Biochemist: The target is an ArsR family transcriptional regulator from the Patescibacteria group: MNKELFSFIRAIGEPKRMLILNHLKKECCVGELWKRLGMAQNLTSHHLRVLKQAKLIKSEKRGLKVVYELNQENINKNLKILEGYLKK

The starting antibody Fv, numbered sequentially along each chain, is: VH: QVQLVQSGGGVVQPGRSLKLSCLASGYTITDHKMNWVKQRPGRGLEWIGRIIGYDGTTHYNQDFKDRFTISRDKSKNTLYLQMNSLRPEDTAVYYCARLRFRLLRDWGQGTLVTVSS VL: DIQMTQSPSTLSASVGDRVTITCKASENIEDDLSWYQQKPGKAPKLLIYGASYLETGVPSRFSGSGSGTDFTLTISSLQPDDFATYYCGQDYSNSYTFGQGTKVEVK

Structure prediction before any mutation:
């Protein structure tokens, strides 16, 4: 079993997490991402934690706030693996 | 080892065009956001714009958007700055830089452009 | 655009001096202020981000402070390697802007 691939699939299999990933593509996350998405703060933090654990996003602390960006390299890697798995 | 190697500068006449290159090594430019920064002699830094490497979406400083175009070539791992209708005030060193967490952290060595009659 | 104003423009100092450079933003940028060092013929190098956090590999004699509109870069004991030009810049907006620079030169 490819644990990394299935972790990736589970992480993107949630509509709210896909909204977060699409938003982070624009690199606009200074401050409160949950306000921009119209989502509850705790729910947004949960989804960010799931995305980070699945290595779809990276983070850097700036004191009390955290700056996020896509881990595009790892996303592209897993998409290529998934393509190979499904298009055999 | 991330490295950005620039080329394509030189002396050109006013009104002409020039295309600057920035070759990336140690990473894939389509995985990142890339920027151009201008520095006139004896003056500060001026952000020109950036490109989202994956889909090619660009954002420009309004002062440059009409004459300057940012692009990239995935197969060559190379970032470009197309500069049109050059003026004497475009005489500057031009830097490419990679964003990491919204900050300009990896820089090329700079390319001198001189616009002179 | 958010204007960034540095002072002084030029500062003469000796090795061992405490050096202070200020940067003022035209509007509240929270703590989204960075400091860059540039030596002649070289690209800028990020020193400090988020107003006060040292970039990896930057000596601890460099420190930053401030929030909102008023920011300070301090070099606690100037070393020969620190004679350079320093720029502040903001990443609060999507349109990055920089101060005009402060040249630190040998007294």
């Amino acid at each position: 079993m490819n644990k990394e691939l299935f972790s990736f699939i589970r992480a993107i299999g949630e509509p709210k997490r896909m909204l977060i990933l699409n938003h982070l593509k624009k690199e606009c996350c200074v401050g409160e991402l949950w306000k921009r998405l119209g989502m509850a703060q705790n729910l947004t933090s949960h989804h960010l934690r799931v995305l980070k654990q699945a290595k779809l996003i990276k983070s850097e602390k700036r004191g009390l706030k955290v700056v996020y960006e896509l881990n595009q390299e790892n996303i592209n890697k897993n998409l290529k693996i998934l393509e190979g798995y499904l298009k055999k | 080892q991330v490295q950005l190697v620039q080329s394509g500068g030189g002396v050109v006449q006013p009104g002409r065009s020039l295309k600057l290159s920035c070759l990336a090594s140690g990473y894939t430019i389509t995985d990142h956001k890339m920027n151009w920064v201008k520095q006139r002699p004896g003056r500060g830094l001026e952000w020109i714009g950036r490109i989202i490497g994956y889909d090619g979406t660009t954002h420009y400083n309004q002062d440059f958007k009409d004459r300057f175009t940012i692009s990239r070539d995935k197969s060559k791992n190379t970032l470009y700055l197309q500069m049109n209708s050059l003026r004497p005030e475009d005489t500057a060193v031009y830097y490419c830089a990679r964003l990491r967490f919204r900050l300009l952290r990896d820089w090329g060595q700079g390319t001198l452009v001189t616009v002179s009659s | 655009d958010i204007q960034m104003t540095q002072s002084p423009s030029t500062l003469s100092a000796s090795v061992g001096d405490r050096v202070t450079i200020t940067c003022k933003a035209s509007e509240n940028i929270e703590d989204d202020l960075s400091w860059y060092q540039q030596k002649p013929g070289k690209a800028p190098k990020l020193l400090i981000y988020g107003a006060s956090y040292l970039e990896t590999g930057v000596p601890s004699r460099f420190s930053g402070s401030g929030s909102g509109t008023d920011f300070t870069l301090t070099i606690s004991s100037l070393q020969p390697d620190d004679f350079a030009t320093y720029y502040c810049g903001q990443d609060y907006s999507n349109s990055y802007t920089f101060g005009q620079g402060t040249k630190v030169e040998v007294k």

Structural biologist: All structures and outcomes here are computed, not measured.

Biochemist: Light D32, in CDR-L1, forms salt bridges with target R62 and K65. What's the binding verdict on light D32R?

Structural biologist: No real change is predicted, so it isn't kept. The arginine sits near like-charged R62, but the pose shifts and heavy F101 gains packing, which may compensate.

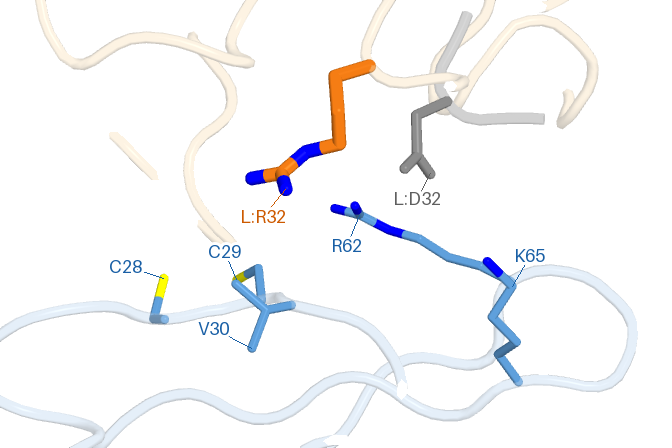
Light D32R near target R62 and K65, with the old side chain gray, the new one orange and the target blue. Each close-up shows one of several predicted models, with close polar atoms joined by dashes; the description keeps to bonds found in a majority of the models.

Biochemist: Heavy D31 (CDR-H1) touches target Q72, E73 and N76, heavy R102 (CDR-H3) lies against V30 and V67, and light G50 (CDR-L2) grazes R62. Is heavy D31Y + heavy R102N + light G50W a tighter or looser binder?

Structural biologist: Far looser, by prediction. No reliable pose emerges, and no single mutation can be blamed.

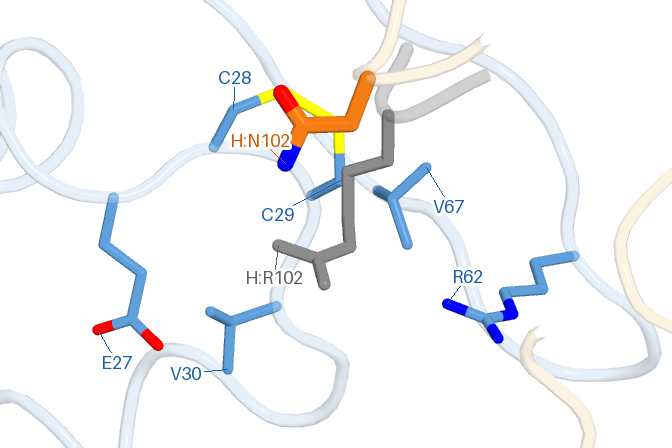
Heavy R102N with target C28, V30 and V67.

Biochemist: Heavy L103, in CDR-H3, brushes target E60 and R62. Would heavy L103K make binding worse or better?

Structural biologist: Much worse, in the model. The lysine pairs with E60 but approaches R62, and light E30 and D32 lose their bridges to K65. Repulsion and rearrangement probably outweigh the new pair.

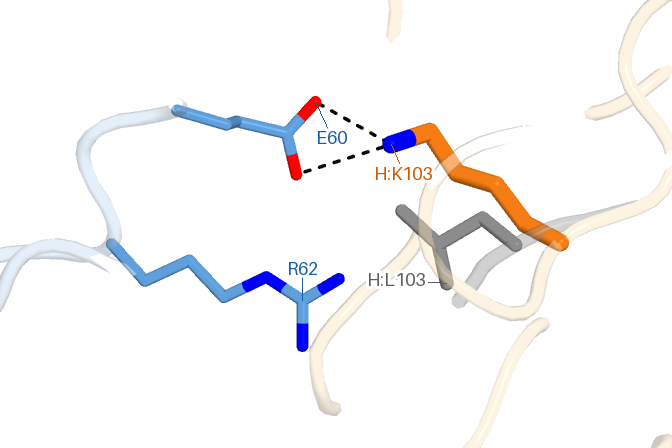
Heavy L103K with target E60 and R62.

Biochemist: If heavy R102G removed the side chain resting on target V30 and V67, would binding suffer?

Structural biologist: No, predicted binding improves, making this the running best. The glycine hydrogen-bonds to C28, backbone to backbone, and light N94 gains hydrogen bonds to E27 and C28, although some light-chain salt bridges go. Glycine likely lets the backbone approach this target loop.

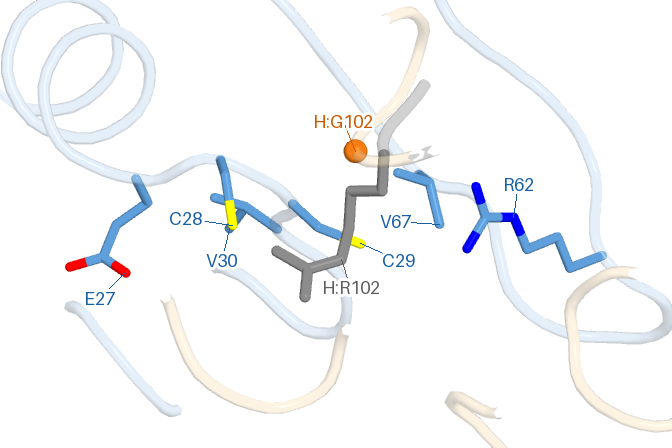
Heavy R102G with target E27, C28, V30 and V67.

Biochemist: In CDR-H3, heavy R100 grazes target E69, F101 covers strand residues K58, S59, E60 and E69, and G102 bonds to C28. Is binding preserved with heavy R100Y + F101H + G102Q?

Structural biologist: No, it is predicted to fall sharply, with no dependable pose. Losing the phenyl ring or the glycine could each contribute.

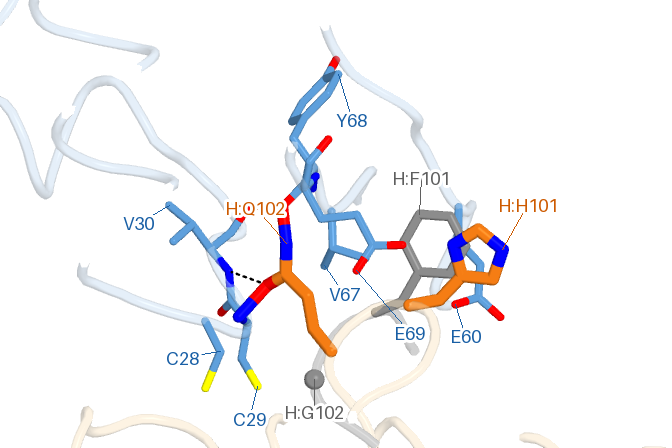
Heavy F101H and G102Q with target C28, E60 and E69.

Biochemist: Heavy D31 hydrogen-bonds to target N76, heavy R50 (CDR-H2) rests on C28, and light D31 (CDR-L1) pairs with K65. Is heavy D31E + heavy R50W + light D31S worse than the running best?

Structural biologist: Yes, the prediction is far worse. The glutamate loses N76 and stays near like-charged E73, the tryptophan only skims K26, and the serine has no lasting contact. Backbone hydrogen bonds to L24, E27 and C28 also vanish, so the damage looks distributed.

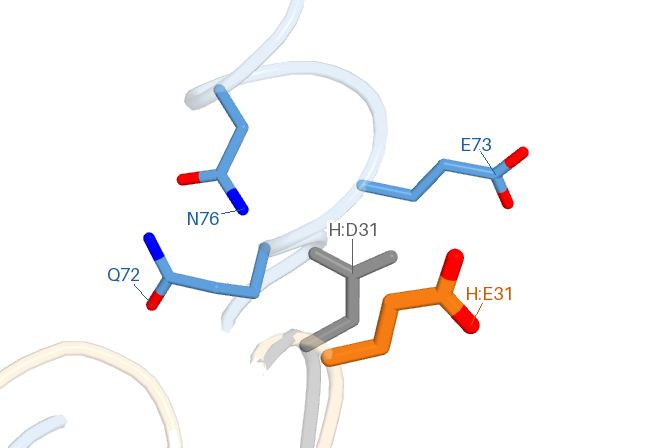
Heavy D31E with target Q72, E73 and N76.

Biochemist: Heavy D31 meets the target's Q72 helix, heavy F101 its strands, and light N94 (CDR-L3) its E27 and C28. What's the verdict on heavy D31N + heavy F101N + light N94Q?

Structural biologist: Much weaker predicted binding, without a credible pose. Losing the aromatic ring is a plausible cause, but isn't isolated.

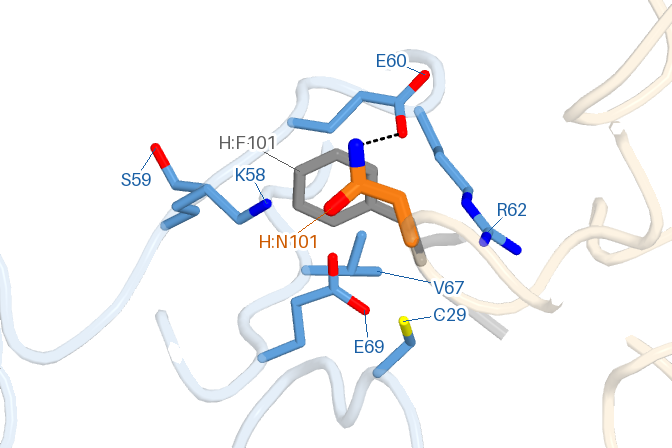
Heavy F101N with target K58, S59, E60 and E69.

Biochemist: Light N94 hydrogen-bonds to target E27 and the C28 backbone. Is light N94T alone tighter or looser?

Structural biologist: Looser, the model says. Threonine hardly reaches E27, and heavy K33 loses its bond to that residue's backbone. The shorter, branched side chain apparently cannot replace the amide.

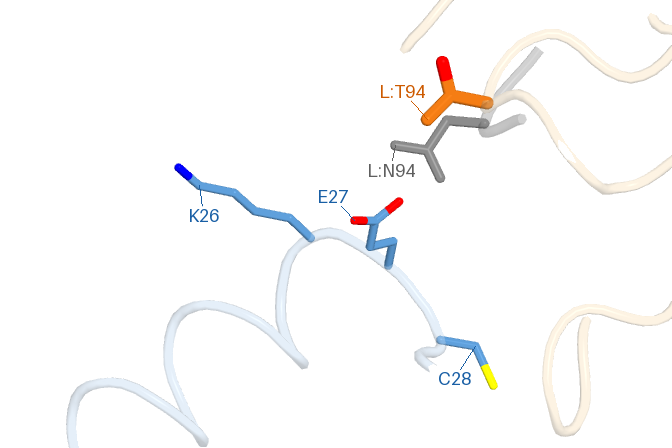
Light N94T with target K26, E27 and C28.

Biochemist: Heavy Y54 (CDR-H2) lies on target Q72 and N76. Light Y53 (CDR-L2) lies on R62 and G63, hydrogen-bonding to the latter's backbone, and light S93 (CDR-L3) brushes C28. Would heavy Y54Q + light Y53F + light S93T be worse or better?

Structural biologist: Better, as computed, and it becomes the running best. Glutamine keeps Q72, phenylalanine keeps the packing without the hydrogen bond, and threonine makes no stable contact. Heavy I52 moves from K25 to K26. These contacts neither explain the gain nor single out a mutation.

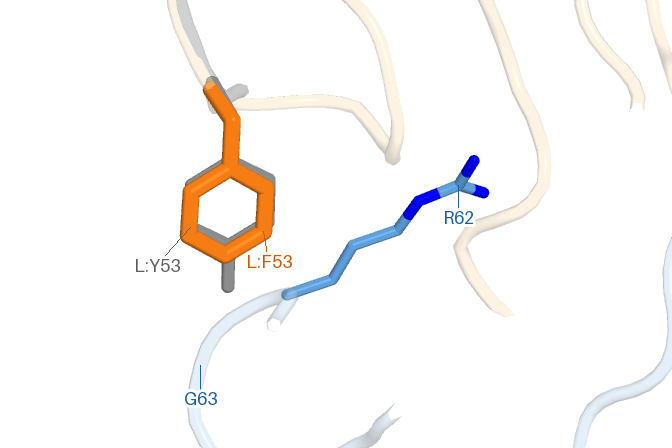
Light Y53F with target R62 and G63.

Biochemist: Heavy Q54 now rests on target Q72. Would binding suffer with heavy Q54S?

Structural biologist: No, it is expected to hold about steady, and the running best stands. Serine still touches Q72, while neighboring residues regain K25 and give up K26. A long side chain seems unnecessary here.

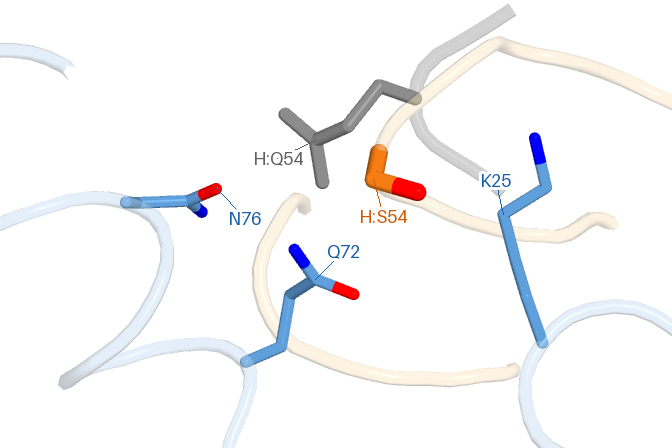
Heavy Q54S with target K25, Q72 and N76.

Biochemist: Heavy F101 sits against target K58, S59, E60, V67 and E69, its backbone hydrogen-bonding to R62 and E69. Is binding preserved with heavy F101W?

Structural biologist: No, predicted binding drops steeply and no trustworthy pose remains. Aromaticity evidently isn't enough, and the larger indole may not fit against these strands.

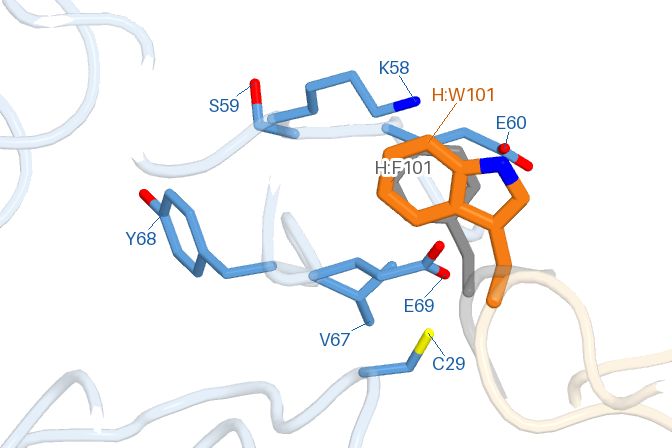
Heavy F101W with target K58, E60, V67 and E69.

Biochemist: Heavy R105, in CDR-H3, pairs with target E60 near like-charged R62. Is heavy R105E worse than the running best?

Structural biologist: Yes, far worse in the prediction, with no convincing pose. The reversal presumably turns attraction to E60 into repulsion.

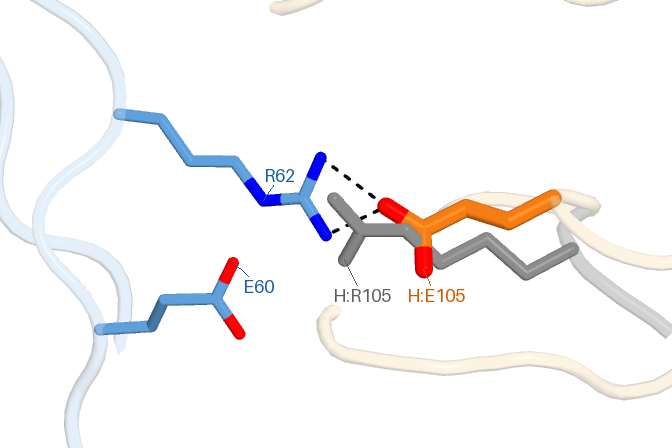
Heavy R105E with target E60 and R62.

Biochemist: Heavy G102 bonds to target C28 through its backbone. What's the verdict on heavy G102W?

Structural biologist: Much weaker modelled binding. Tryptophan packs against E27 and C28 and bonds to the Y68 backbone, but the C28 hydrogen bond goes, as do heavy K33's bonds and heavy R50's packing. Its bulk probably displaces those neighbors.

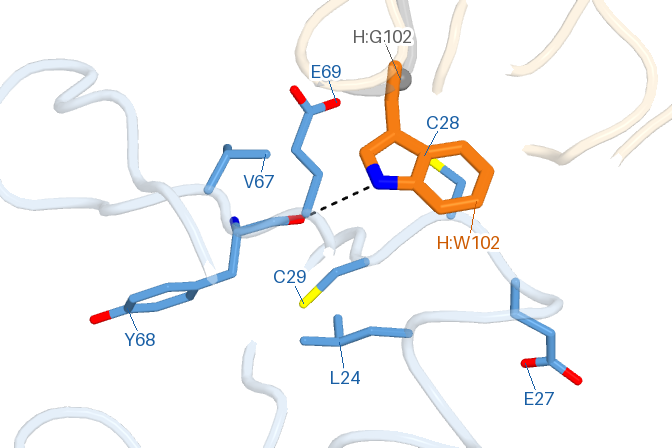
Heavy G102W with target E27, C28 and Y68.

Biochemist: Heavy K33 (CDR-H1) bonds to the backbone of target L24 and E27, Q54 touches Q72, and G102 holds C28. Is heavy K33P + Q54Y + G102Q tighter or looser?

Structural biologist: Far looser, as computed. Proline and tyrosine make no sustained contact, while glutamine reaches C28, C29 and V67. Proline cannot donate lysine's hydrogen bonds, which may account for part of the loss.

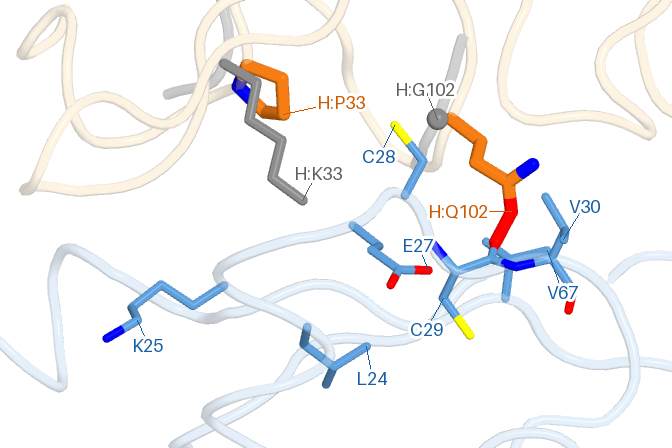
Heavy G102Q and K33P with target L24, E27, C28 and C29.

Biochemist: Heavy R50 touches target C28, heavy F101 the strands, and light D31 pairs with K65. Would heavy R50G + heavy F101H + light D31E be worse or better?

Structural biologist: Predicted binding is much worse, and the pose is uncertain. F101 is again replaced, though the other mutations could matter too.

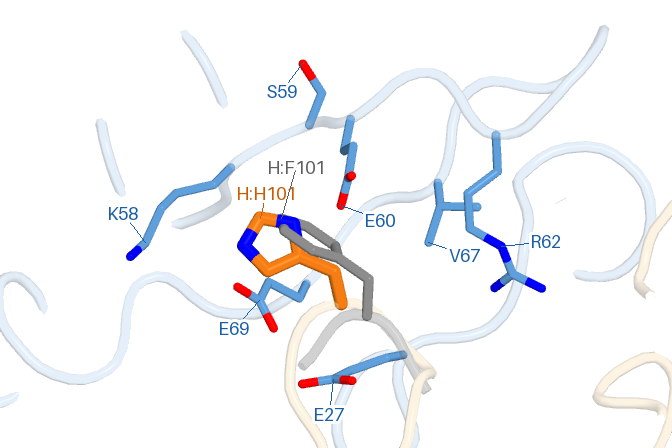
Heavy F101H with target K58, E60, V67 and E69.

Biochemist: Heavy I52, in CDR-H2, leans on target K26. Would binding suffer with heavy I52Y?

Structural biologist: No, the model has it roughly level, so isoleucine stays. Tyrosine touches both K25 and K26, suggesting room for a ring but little reward.

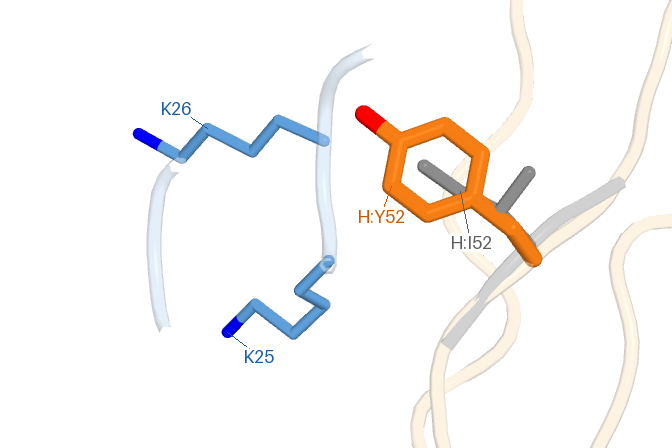
Heavy I52Y with target K25 and K26.

Biochemist: Heavy R50, I52 and F101 contact target C28, K26 and the strands, respectively. Is binding preserved with heavy R50L + I52V + F101P?

Structural biologist: No, a large loss is predicted, with no settled pose. Proline removes both the aromatic ring and the backbone NH, a likely but unisolated cause.

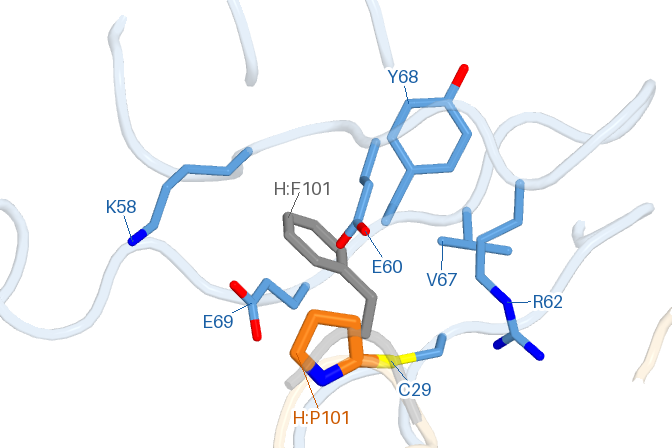
Heavy F101P with target K58, E60, R62 and E69.

Biochemist: Heavy K33 bonds to target L24 and E27, heavy Q54 touches Q72, and light S95 (CDR-L3) has no regular contact. Is heavy K33R + heavy Q54Y + light S95R worse than the running best?

Structural biologist: Yes, far worse by prediction. Heavy R33 trades E27 for K25 and touches C28, tyrosine reaches Q72 and N76, and light R95 stays unengaged. Heavy R50 and L99 lose C28, and I52 loses K26, perhaps displaced by the larger residues.

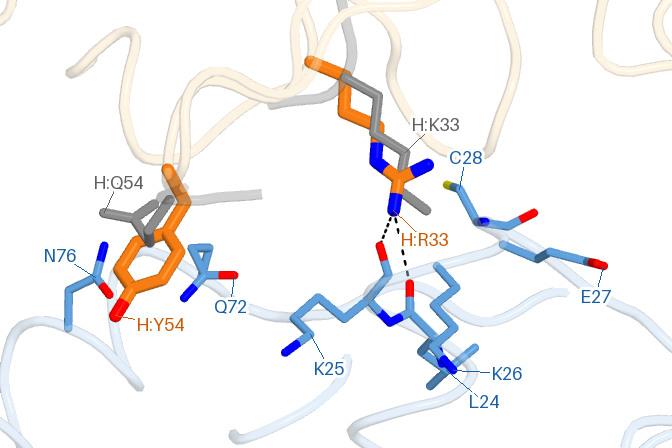
Heavy K33R and Q54Y with target L24, K25, C28 and Q72.

Biochemist: Which design is best overall?

Structural biologist: The one carrying heavy R102G + heavy Y54Q + light Y53F + light S93T, predicted to bind better than the start: VH: QVQLVQSGGGVVQPGRSLKLSCLASGYTITDHKMNWVKQRPGRGLEWIGRIIGQDGTTHYNQDFKDRFTISRDKSKNTLYLQMNSLRPEDTAVYYCARLRFGLLRDWGQGTLVTVSS VL: DIQMTQSPSTLSASVGDRVTITCKASENIEDDLSWYQQKPGKAPKLLIYGASFLETGVPSRFSGSGSGTDFTLTISSLQPDDFATYYCGQDYTNSYTFGQGTKVEVK

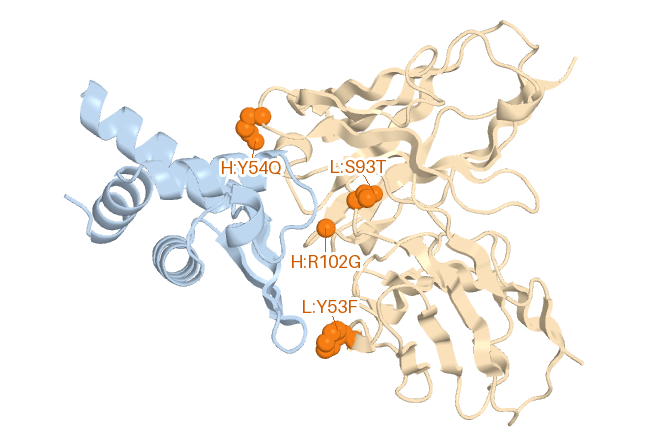
The final complex, target pale blue and binder pale orange, with side chains changed from the start as orange spheres.

Biochemist: What does this target want from a binder?

Structural biologist: The predictions favor phenylalanine at heavy 101 against the target's strands, and a positive side chain at heavy 105 facing E60. Around target E27 and C28 they favor backbone hydrogen bonding, with glycine at heavy 102, asparagine at light 94 and probably lysine at heavy 33, which is only changed alongside other positions. The best design also keeps light D31 and D32 by K65 and a ring at light 53 against R62 and G63.

Heavy 52 tolerates isoleucine or tyrosine, and heavy 54 glutamine or serine. The predictions argue against tryptophan at heavy 101 or 102, lysine at heavy 103, glutamate at heavy 105, and new contacts that cost the existing hydrogen bonds around C28.